Mutating a minibinder against a bacterial copper resistance protein D domain-containing protein

Target sequence: MPETLLKTLHLLSLFVWIGGMVFAHFFLRPSLAVLEPPQRLALMTAVLGRFFRAVTVAAPLAWLSGALLIGRAAQAVAASGGSLQLPLYWHLMAGGGTLMLAVYAWIRLVPYRALVAAVGQGNGPAGAAALARVRTAVAFNLGLGTAILLTALMRWPA

Starting binder sequence: DREAIVILKIILAALEFYYDQDVNFLKELKKAKRKLKKKMREAEKKGEESEETKKKYEKKLKNLEENIKFVEKVKKILKKIIEKVKKIIEKIE

The predicted pose of the binder on its target:
Amino acid sequence: MPETLLKTLHLLSLFVWIGGMVFAHFFLRPSLAVLEPPQRLALMTAVLGRFFRAVTVAAPLAWLSGALLIGRAAQAVAASGGSLQLPLYWHLMAGGGTLMLAVYAWIRLVPYRALVAAVGQGNGPAGAAALARVRTAVAFNLGLGTAILLTALMRWPA
Amino acid sequence: DREAIVILKIILAALEFYYDQDVNFLKELKKAKRKLKKKMREAEKKGEESEETKKKYEKKLKNLEENIKFVEKVKKILKKIIEKVKKIIEKIE
């Protein structure tokens, strides 16, 4: 698969995933103050539902394209007898991405389900608690994804 | 629940791909180890080794062996995680 195609898929997928987390965490969440509490929960539940459907597609594409890009570089260096630091770099990148996928799965299957249930029952306190758990886990993934991106752009020392 | 199964199967596919990449990495690391040992034997026969060069080769070999141990350990952990995820999917299905 051409390197340009892999880079394009990787960047577009990151636009959706990382960019969506940035928007939700830094722009949307603080702006909910203009709404009454029940409407805050209802809006966030709907927005997160749409966003998570996009992430279900974007996250695997980002992971696979990134893994193939790094794997090609690691195989080339290993074949030439290059730096022994590449196994560490590869595992940092792939392991970090895998952790992000696992955290996404947890968010989707645990606190987000609790949020949906609480909104459906009109349980404001349970909904607020569930939303807080989603927010914290999204912030963690955003931080992890940003660290992975910065590491990839800085090209780990050989 | 169908949604949970879909998400877990995506995780499983990513884990299995990761495992396969570690198998390939181990093959390349072991090949690099053999090449380095061959270089070290050839340099020793020629008598061209400075003390500094000899220490550099020995450090590279040690790092390579440590990396092989590390990747083998991660591969083993990934196998265990893959099996646990498969069991979870089976219980839901």

All structures and binding effects described here are predicted by computation rather than measured in a laboratory.

Mutant 1. The starting binder serves as the template, and we change glutamate 3 to tyrosine, alanine 14 to isoleucine and aspartate 22 to methionine. Glu3 forms a salt bridge with target Arg108, Ala14 lies against target Trp63, and Asp22 hydrogen-bonds to target His91. The mutant is predicted to weaken binding greatly. It has no reliable bound structure, but crowding against Trp63 may contribute.

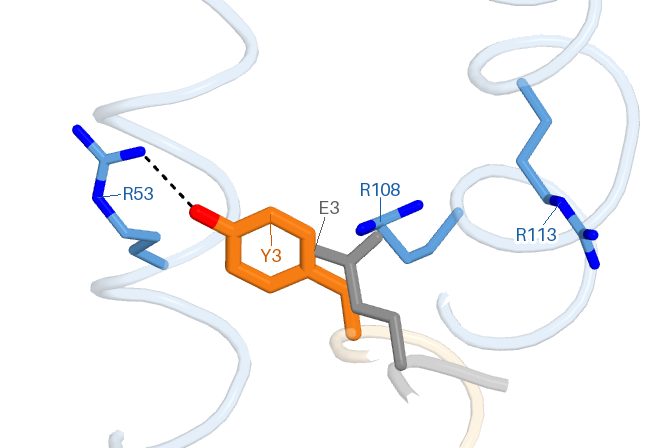
Glutamate 3 to tyrosine, with the old side chain gray, the new one orange, and target Arg53, Arg108 and Arg113 blue. In every panel, a dashed line is a polar contact in that particular model; the discussion ignores those that don't recur across predictions.

Mutant 2. We mutate alanine 4 to valine, isoleucine 10 to tryptophan and phenylalanine 25 to tyrosine. Ala4 touches target Leu109, Ile10 target Pro60, and Phe25 target Ala74 and Trp90. Together these are predicted to weaken binding. The new contacts are uncertain, though all three side chains grow and may no longer fit.

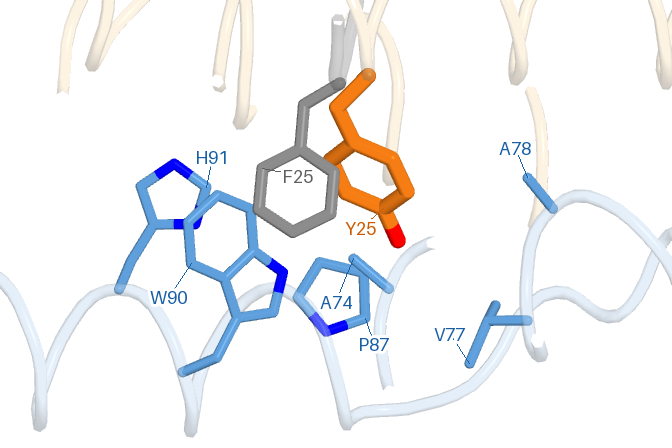
Phenylalanine 25 to tyrosine, with target Ala74, Val77, Ala78, Pro87, Trp90 and His91.

Mutant 3. The mutations are glutamate 3 to tryptophan, isoleucine 10 to glutamine and phenylalanine 25 to alanine, replacing contacts with target Arg108, Pro60, Ala74 and Trp90. Binding is predicted to weaken sharply. No dependable pose emerges, and lost hydrophobic surface at positions 10 and 25 is one possible cause.

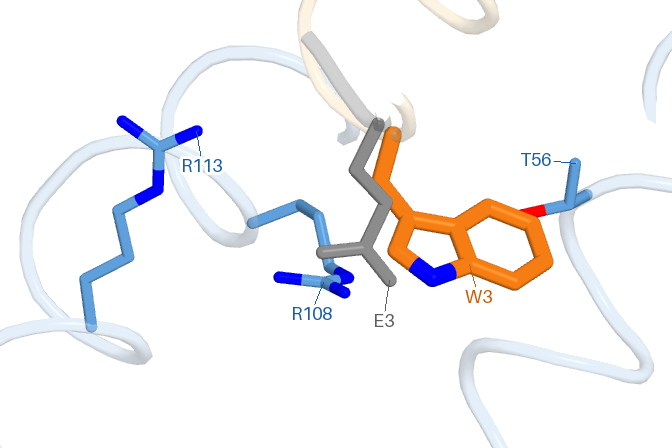
Glutamate 3 to tryptophan, with target Thr56, Arg108 and Arg113.

Mutant 4. Here we change glutamate 3 to aspartate, alanine 4 to proline and phenylalanine 17 to leucine. The first two meet target Arg108 and Leu109, while Phe17 covers target Trp63, Leu64 and Ala67. The set is predicted to weaken binding greatly, leaving the pose unclear. Proline may disturb the start of the helix, and leucine lacks the broad aromatic face.

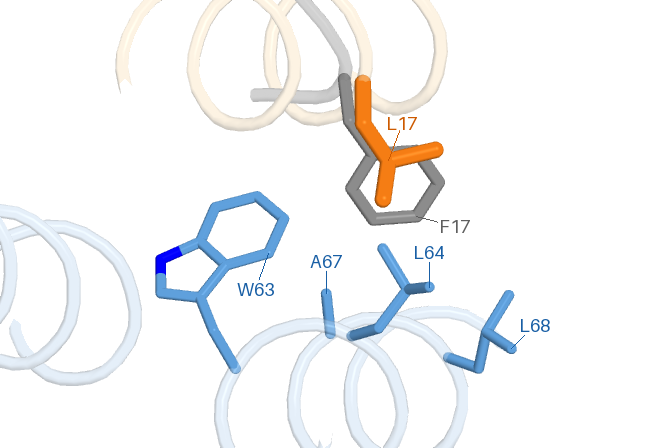
Phenylalanine 17 to leucine, with target Trp63, Leu64, Ala67 and Leu68.

Mutant 5. We take aspartate 1 to tyrosine, phenylalanine 17 to tyrosine and phenylalanine 70 to tyrosine. Asp1 forms a salt bridge with target Arg113, Phe17 sits by target Leu64, and Phe70 meets target His91. This is predicted to weaken binding severely. Without a trustworthy structure, we can only suspect that the added hydroxyls are costly to bury.

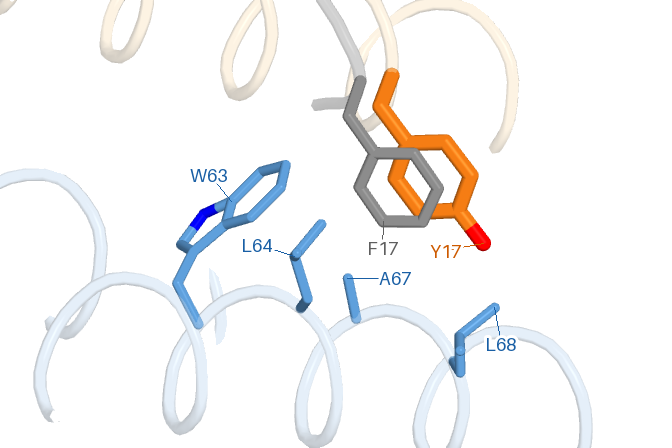
Phenylalanine 17 to tyrosine, with target Trp63, Leu64, Ala67 and Leu68.

Mutant 6. This combines glutamine 21 to serine, aspartate 22 to glutamine and phenylalanine 25 to aspartate. Between them, the old residues contact target Ala74, Trp90 and His91. Binding is predicted to weaken greatly. The geometry is unresolved, but a charge probably suits the nonpolar site of Phe25 poorly.

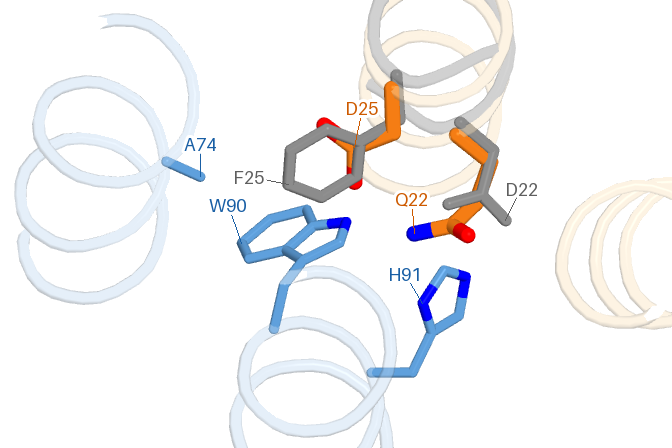
Phenylalanine 25 to aspartate and aspartate 22 to glutamine, overlaid on the template's pose, with target Ala74, Trp90 and His91.

Mutant 7. We change tyrosine 18 to phenylalanine, leucine 29 to glutamine and phenylalanine 70 to asparagine. Tyr18 rests against target Trp63, His91, Ala94 and Gly95, Leu29 against target Pro87, and Phe70 against target His91. The mutations are predicted to weaken binding. New contacts cannot be assigned, although turning two hydrophobic residues polar may matter.

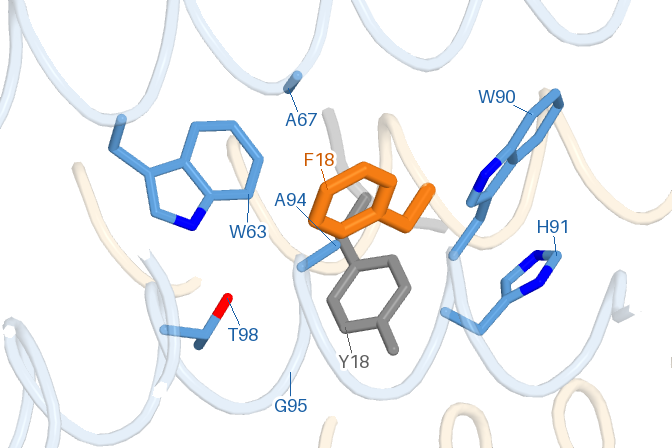
Tyrosine 18 to phenylalanine, with target residues including Trp63, His91, Ala94 and Gly95.

Mutant 8. The mutations are aspartate 1 to asparagine, glutamate 3 to arginine and lysine 60 to glutamate. Asp1 and Glu3 pair with target Arg113 and Arg108, while Lys60 only grazes target Leu84. Binding is predicted to weaken, with no settled pose. Giving up both salt bridges at once may be responsible.

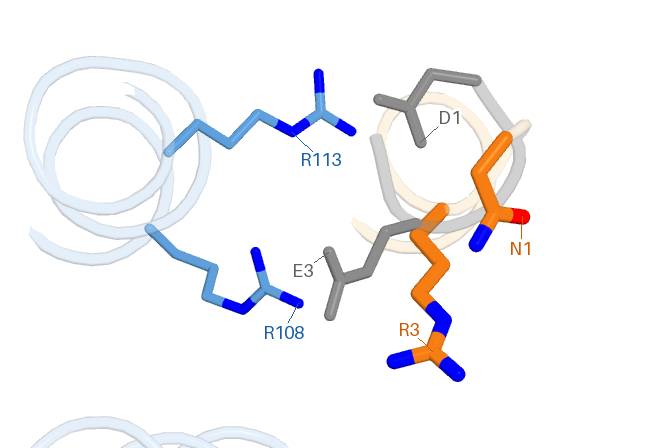
Glutamate 3 to arginine and aspartate 1 to asparagine, with target Arg108 and Arg113.

Mutant 9. We mutate aspartate 1 to glutamate, phenylalanine 17 to tyrosine and phenylalanine 25 to tyrosine. Their target partners include Arg113, Trp63 and Trp90, respectively. The combination is predicted to weaken binding sharply. Its contacts are unknown, but since the charge is preserved, hydroxyls on nonpolar patches are the likelier explanation.

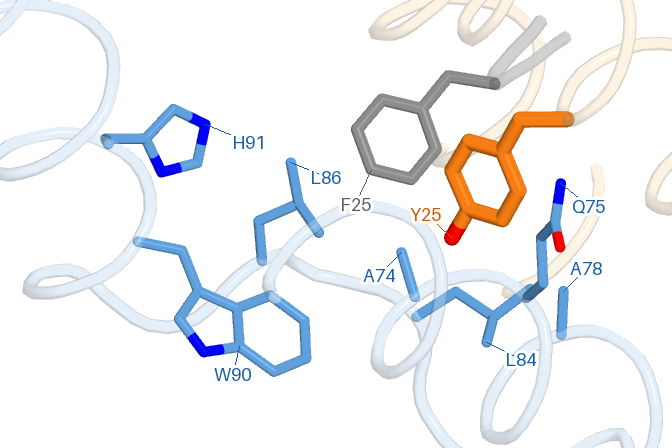
Phenylalanine 25 to tyrosine, with target residues including Ala74, Gln75, Ala78 and Trp90.

Mutant 10. This carries aspartate 1 to glutamate, alanine 4 to lysine and phenylalanine 25 to serine, at positions touching target Arg113, Leu109, Ala74 and Trp90. It is predicted to weaken binding. No convincing complex is modelled, but serine may forfeit packing, and lysine may be repelled by nearby target arginines.

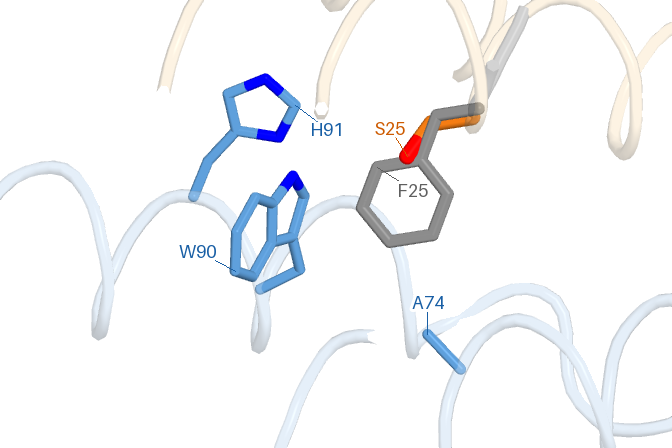
Phenylalanine 25 to serine, overlaid on the template's pose, with target Ala74, Trp90 and His91.

Mutant 11. We change lysine 35 to leucine, phenylalanine 70 to leucine and valine 71 to tyrosine. Lys35 has no consistent partner, while the other two lie against target His91. Binding is predicted to weaken. The placement is uncertain, though tyrosine may be too large for the space valine fills.

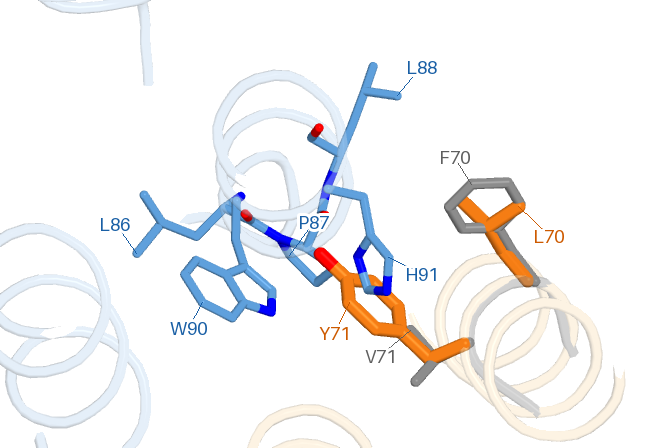
Valine 71 to tyrosine and phenylalanine 70 to leucine, overlaid on the template's pose, with target Leu86, Pro87, Leu88, Trp90 and His91.

Mutant 12. Here we take alanine 4 to phenylalanine, alanine 14 to valine and aspartate 22 to leucine. The originals touch target Leu109, Trp63 and His91, respectively. These mutations are predicted to weaken binding greatly and yield no reliable pose. As in mutant 1, a branched residue at 14 accompanies a hydrophobic one at 22, and either could be at fault.

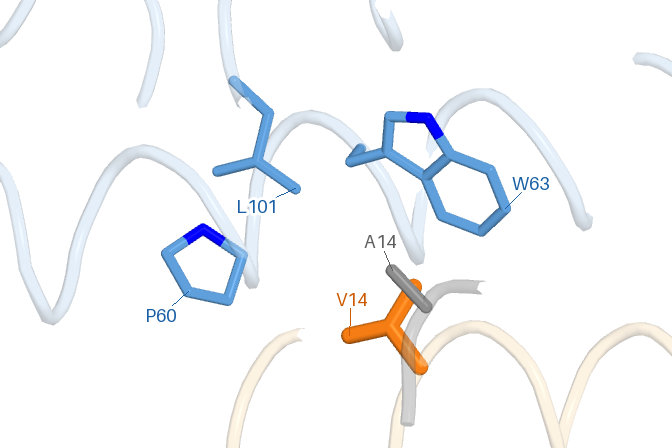
Alanine 14 to valine, with target Pro60, Trp63 and Leu101.

Mutant 13. We mutate isoleucine 7 to glutamine, asparagine 63 to tyrosine and valine 71 to lysine. Ile7 nestles among target Ala105, Arg108 and Leu109, Asn63 meets target Leu84, and Val71 meets target His91. Binding is predicted to weaken severely. The structure is in doubt, but polar groups at 7 and 71 plausibly spoil hydrophobic packing.

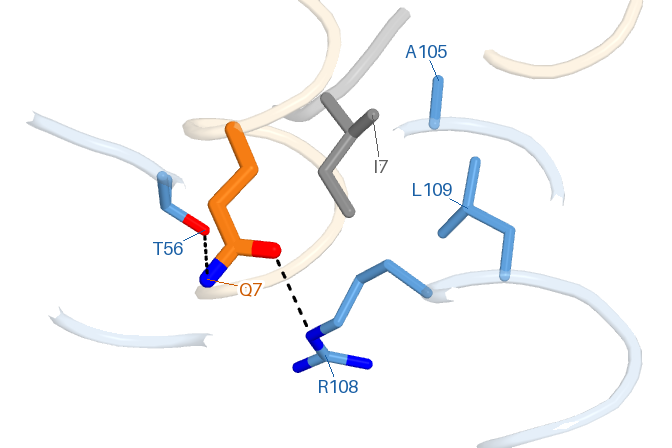
Isoleucine 7 to glutamine, with target Thr56, Ala105, Arg108 and Leu109.

Mutant 14. The mutations are glutamate 3 to arginine, leucine 64 to aspartate and valine 74 to isoleucine, where the old target partners are Arg108, Leu84 and His91. Binding is predicted to stay about the same, so the starting binder remains the template. Arg3 sits near the like charge of target Arg108, Asp64 makes no lasting contact, and Ile74 still touches target His91. New packing of binder Leu8 against target Leu109, and binder Tyr18 against target Trp90, may offset the losses.

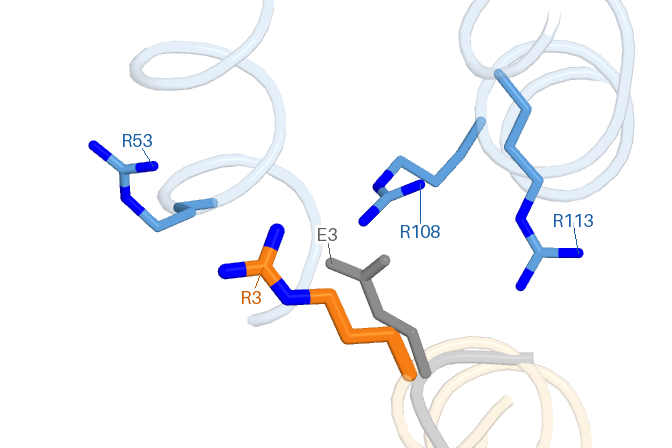
Glutamate 3 to arginine, with target Arg53, Arg108 and Arg113.

Mutant 15. We change tyrosine 18 to threonine, aspartate 22 to asparagine and valine 74 to glutamine. All three originals contact target His91. Predicted binding is essentially unchanged, and the template stays. The binder adopts a different pose, with Thr18 against target Trp63 and both Asn22 and Gln74 disengaged. The rearrangement may compensate, so this says little about tolerance in the original pose.

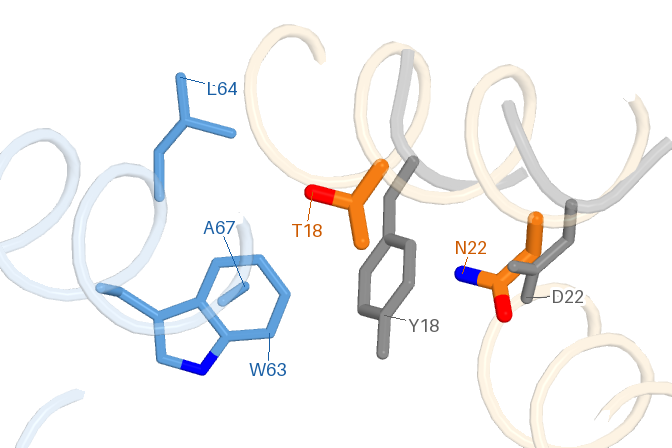
Tyrosine 18 to threonine and aspartate 22 to asparagine, with the template overlaid on the mutant's pose beside target Trp63, Leu64 and Ala67.

Mutant 16. This combines tyrosine 18 to tryptophan, asparagine 24 to lysine and phenylalanine 70 to leucine. Tyr18 lies among target Trp63, His91, Ala94 and Gly95, Asn24 has no regular partner, and Phe70 touches target His91. The mutant is predicted to strengthen binding and becomes the template. Trp18 keeps the tyrosine's contacts and also reaches target Trp90 and Thr98. Lys24 stays unengaged, and Leu70 just brushes target Pro87. The larger ring probably fills its site better, although its effect is not isolated.

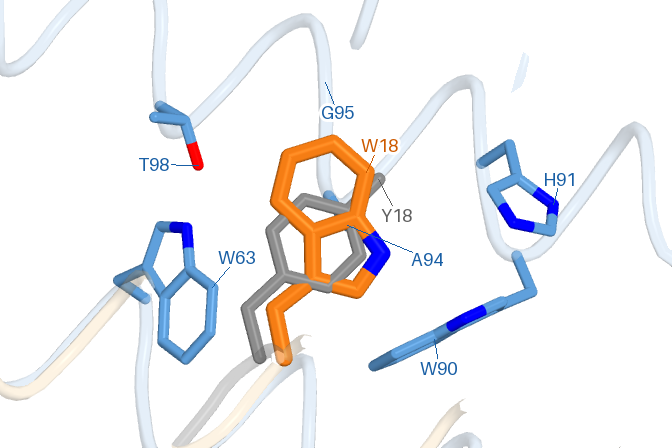
Tyrosine 18 to tryptophan, with target Trp63, Trp90, His91, Ala94, Gly95 and Thr98.

Mutant 17. On this template we change glutamine 21 to methionine, leucine 29 to alanine and leucine 64 to histidine. Gln21 touches target Trp90, Leu29 now lacks a stable contact, and Leu64 meets target Leu84. Binding is predicted to strengthen greatly, and all three mutations are kept. Met21 lies against target Gly71, Gln75 and Trp90, with a backbone hydrogen bond to Gln75. Ala29 meets target Ala78, and His64 meets target Gly81. Binder Asn63 gains a hydrogen bond to the Gly81 backbone, and binder Phe25 trades target Trp90 for Val77. Binder Asp22 loses a hydrogen bond to target Trp90, and binder Asn67 leaves target Pro87. Flexible, nonpolar methionine and small alanine may seat the helix closer to this glycine- and alanine-rich surface, but the gain belongs to the set.

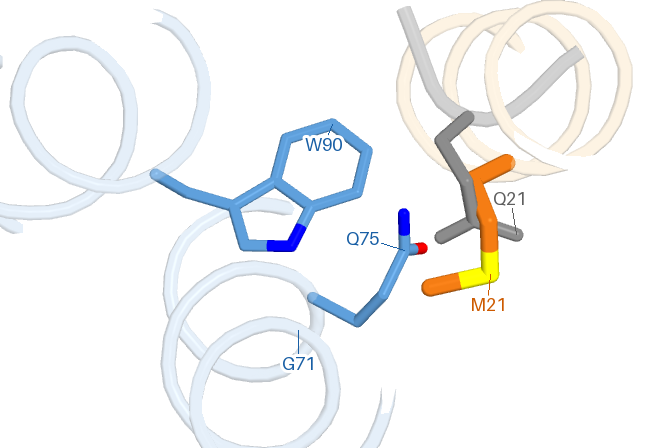
Glutamine 21 to methionine, with target Gly71, Gln75 and Trp90.

The best design overall is mutant 17, which also carries the mutations of mutant 16 and is predicted to bind far more strongly than the starting binder.

Final sequence: DREAIVILKIILAALEFWYDMDVKFLKEAKKAKRKLKKKMREAEKKGEESEETKKKYEKKLKNHEENIKLVEKVKKILKKIIEKVKKIIEKIE

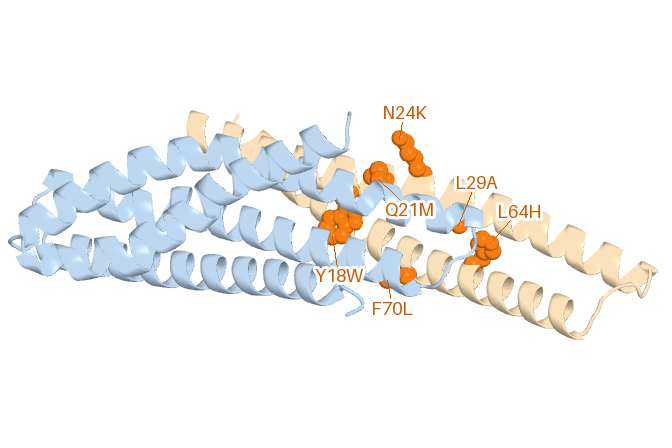
The final complex, with the target pale blue, the binder pale orange, and side chains that differ from the start as orange spheres.

The predictions favor a largely hydrophobic face on the binder's first helix. At its center, Ala14, Phe17 and Trp18 gather around target Trp63, suggesting a small residue at 14 and aromatic rings at 17 and 18. Nonpolar Met21, Phe25 and Ala29 cover the target from Gly71 to Ala78, while Ala4, Ile7, Ile10 and Ile11 extend the face the other way. Binder Glu3 and Asp22 supply polar partners for target Arg108 and His91, though each is replaceable in some combination. On the second helix, Asn63 and Asn67 hydrogen-bond to the target's loop backbone at Gly81 and Gly82, with His64 alongside, and Leu70 settles against target Leu84, Pro87 and Leu88.

The predictions disfavor combinations with branched residues at 14, glutamine at 7, hydrophobic residues at 22, tyrosine or lysine at 71, or any tested replacement of Phe17 or Phe25, even tyrosine. Because every mutant changes three residues, these preferences remain inferences about individual positions.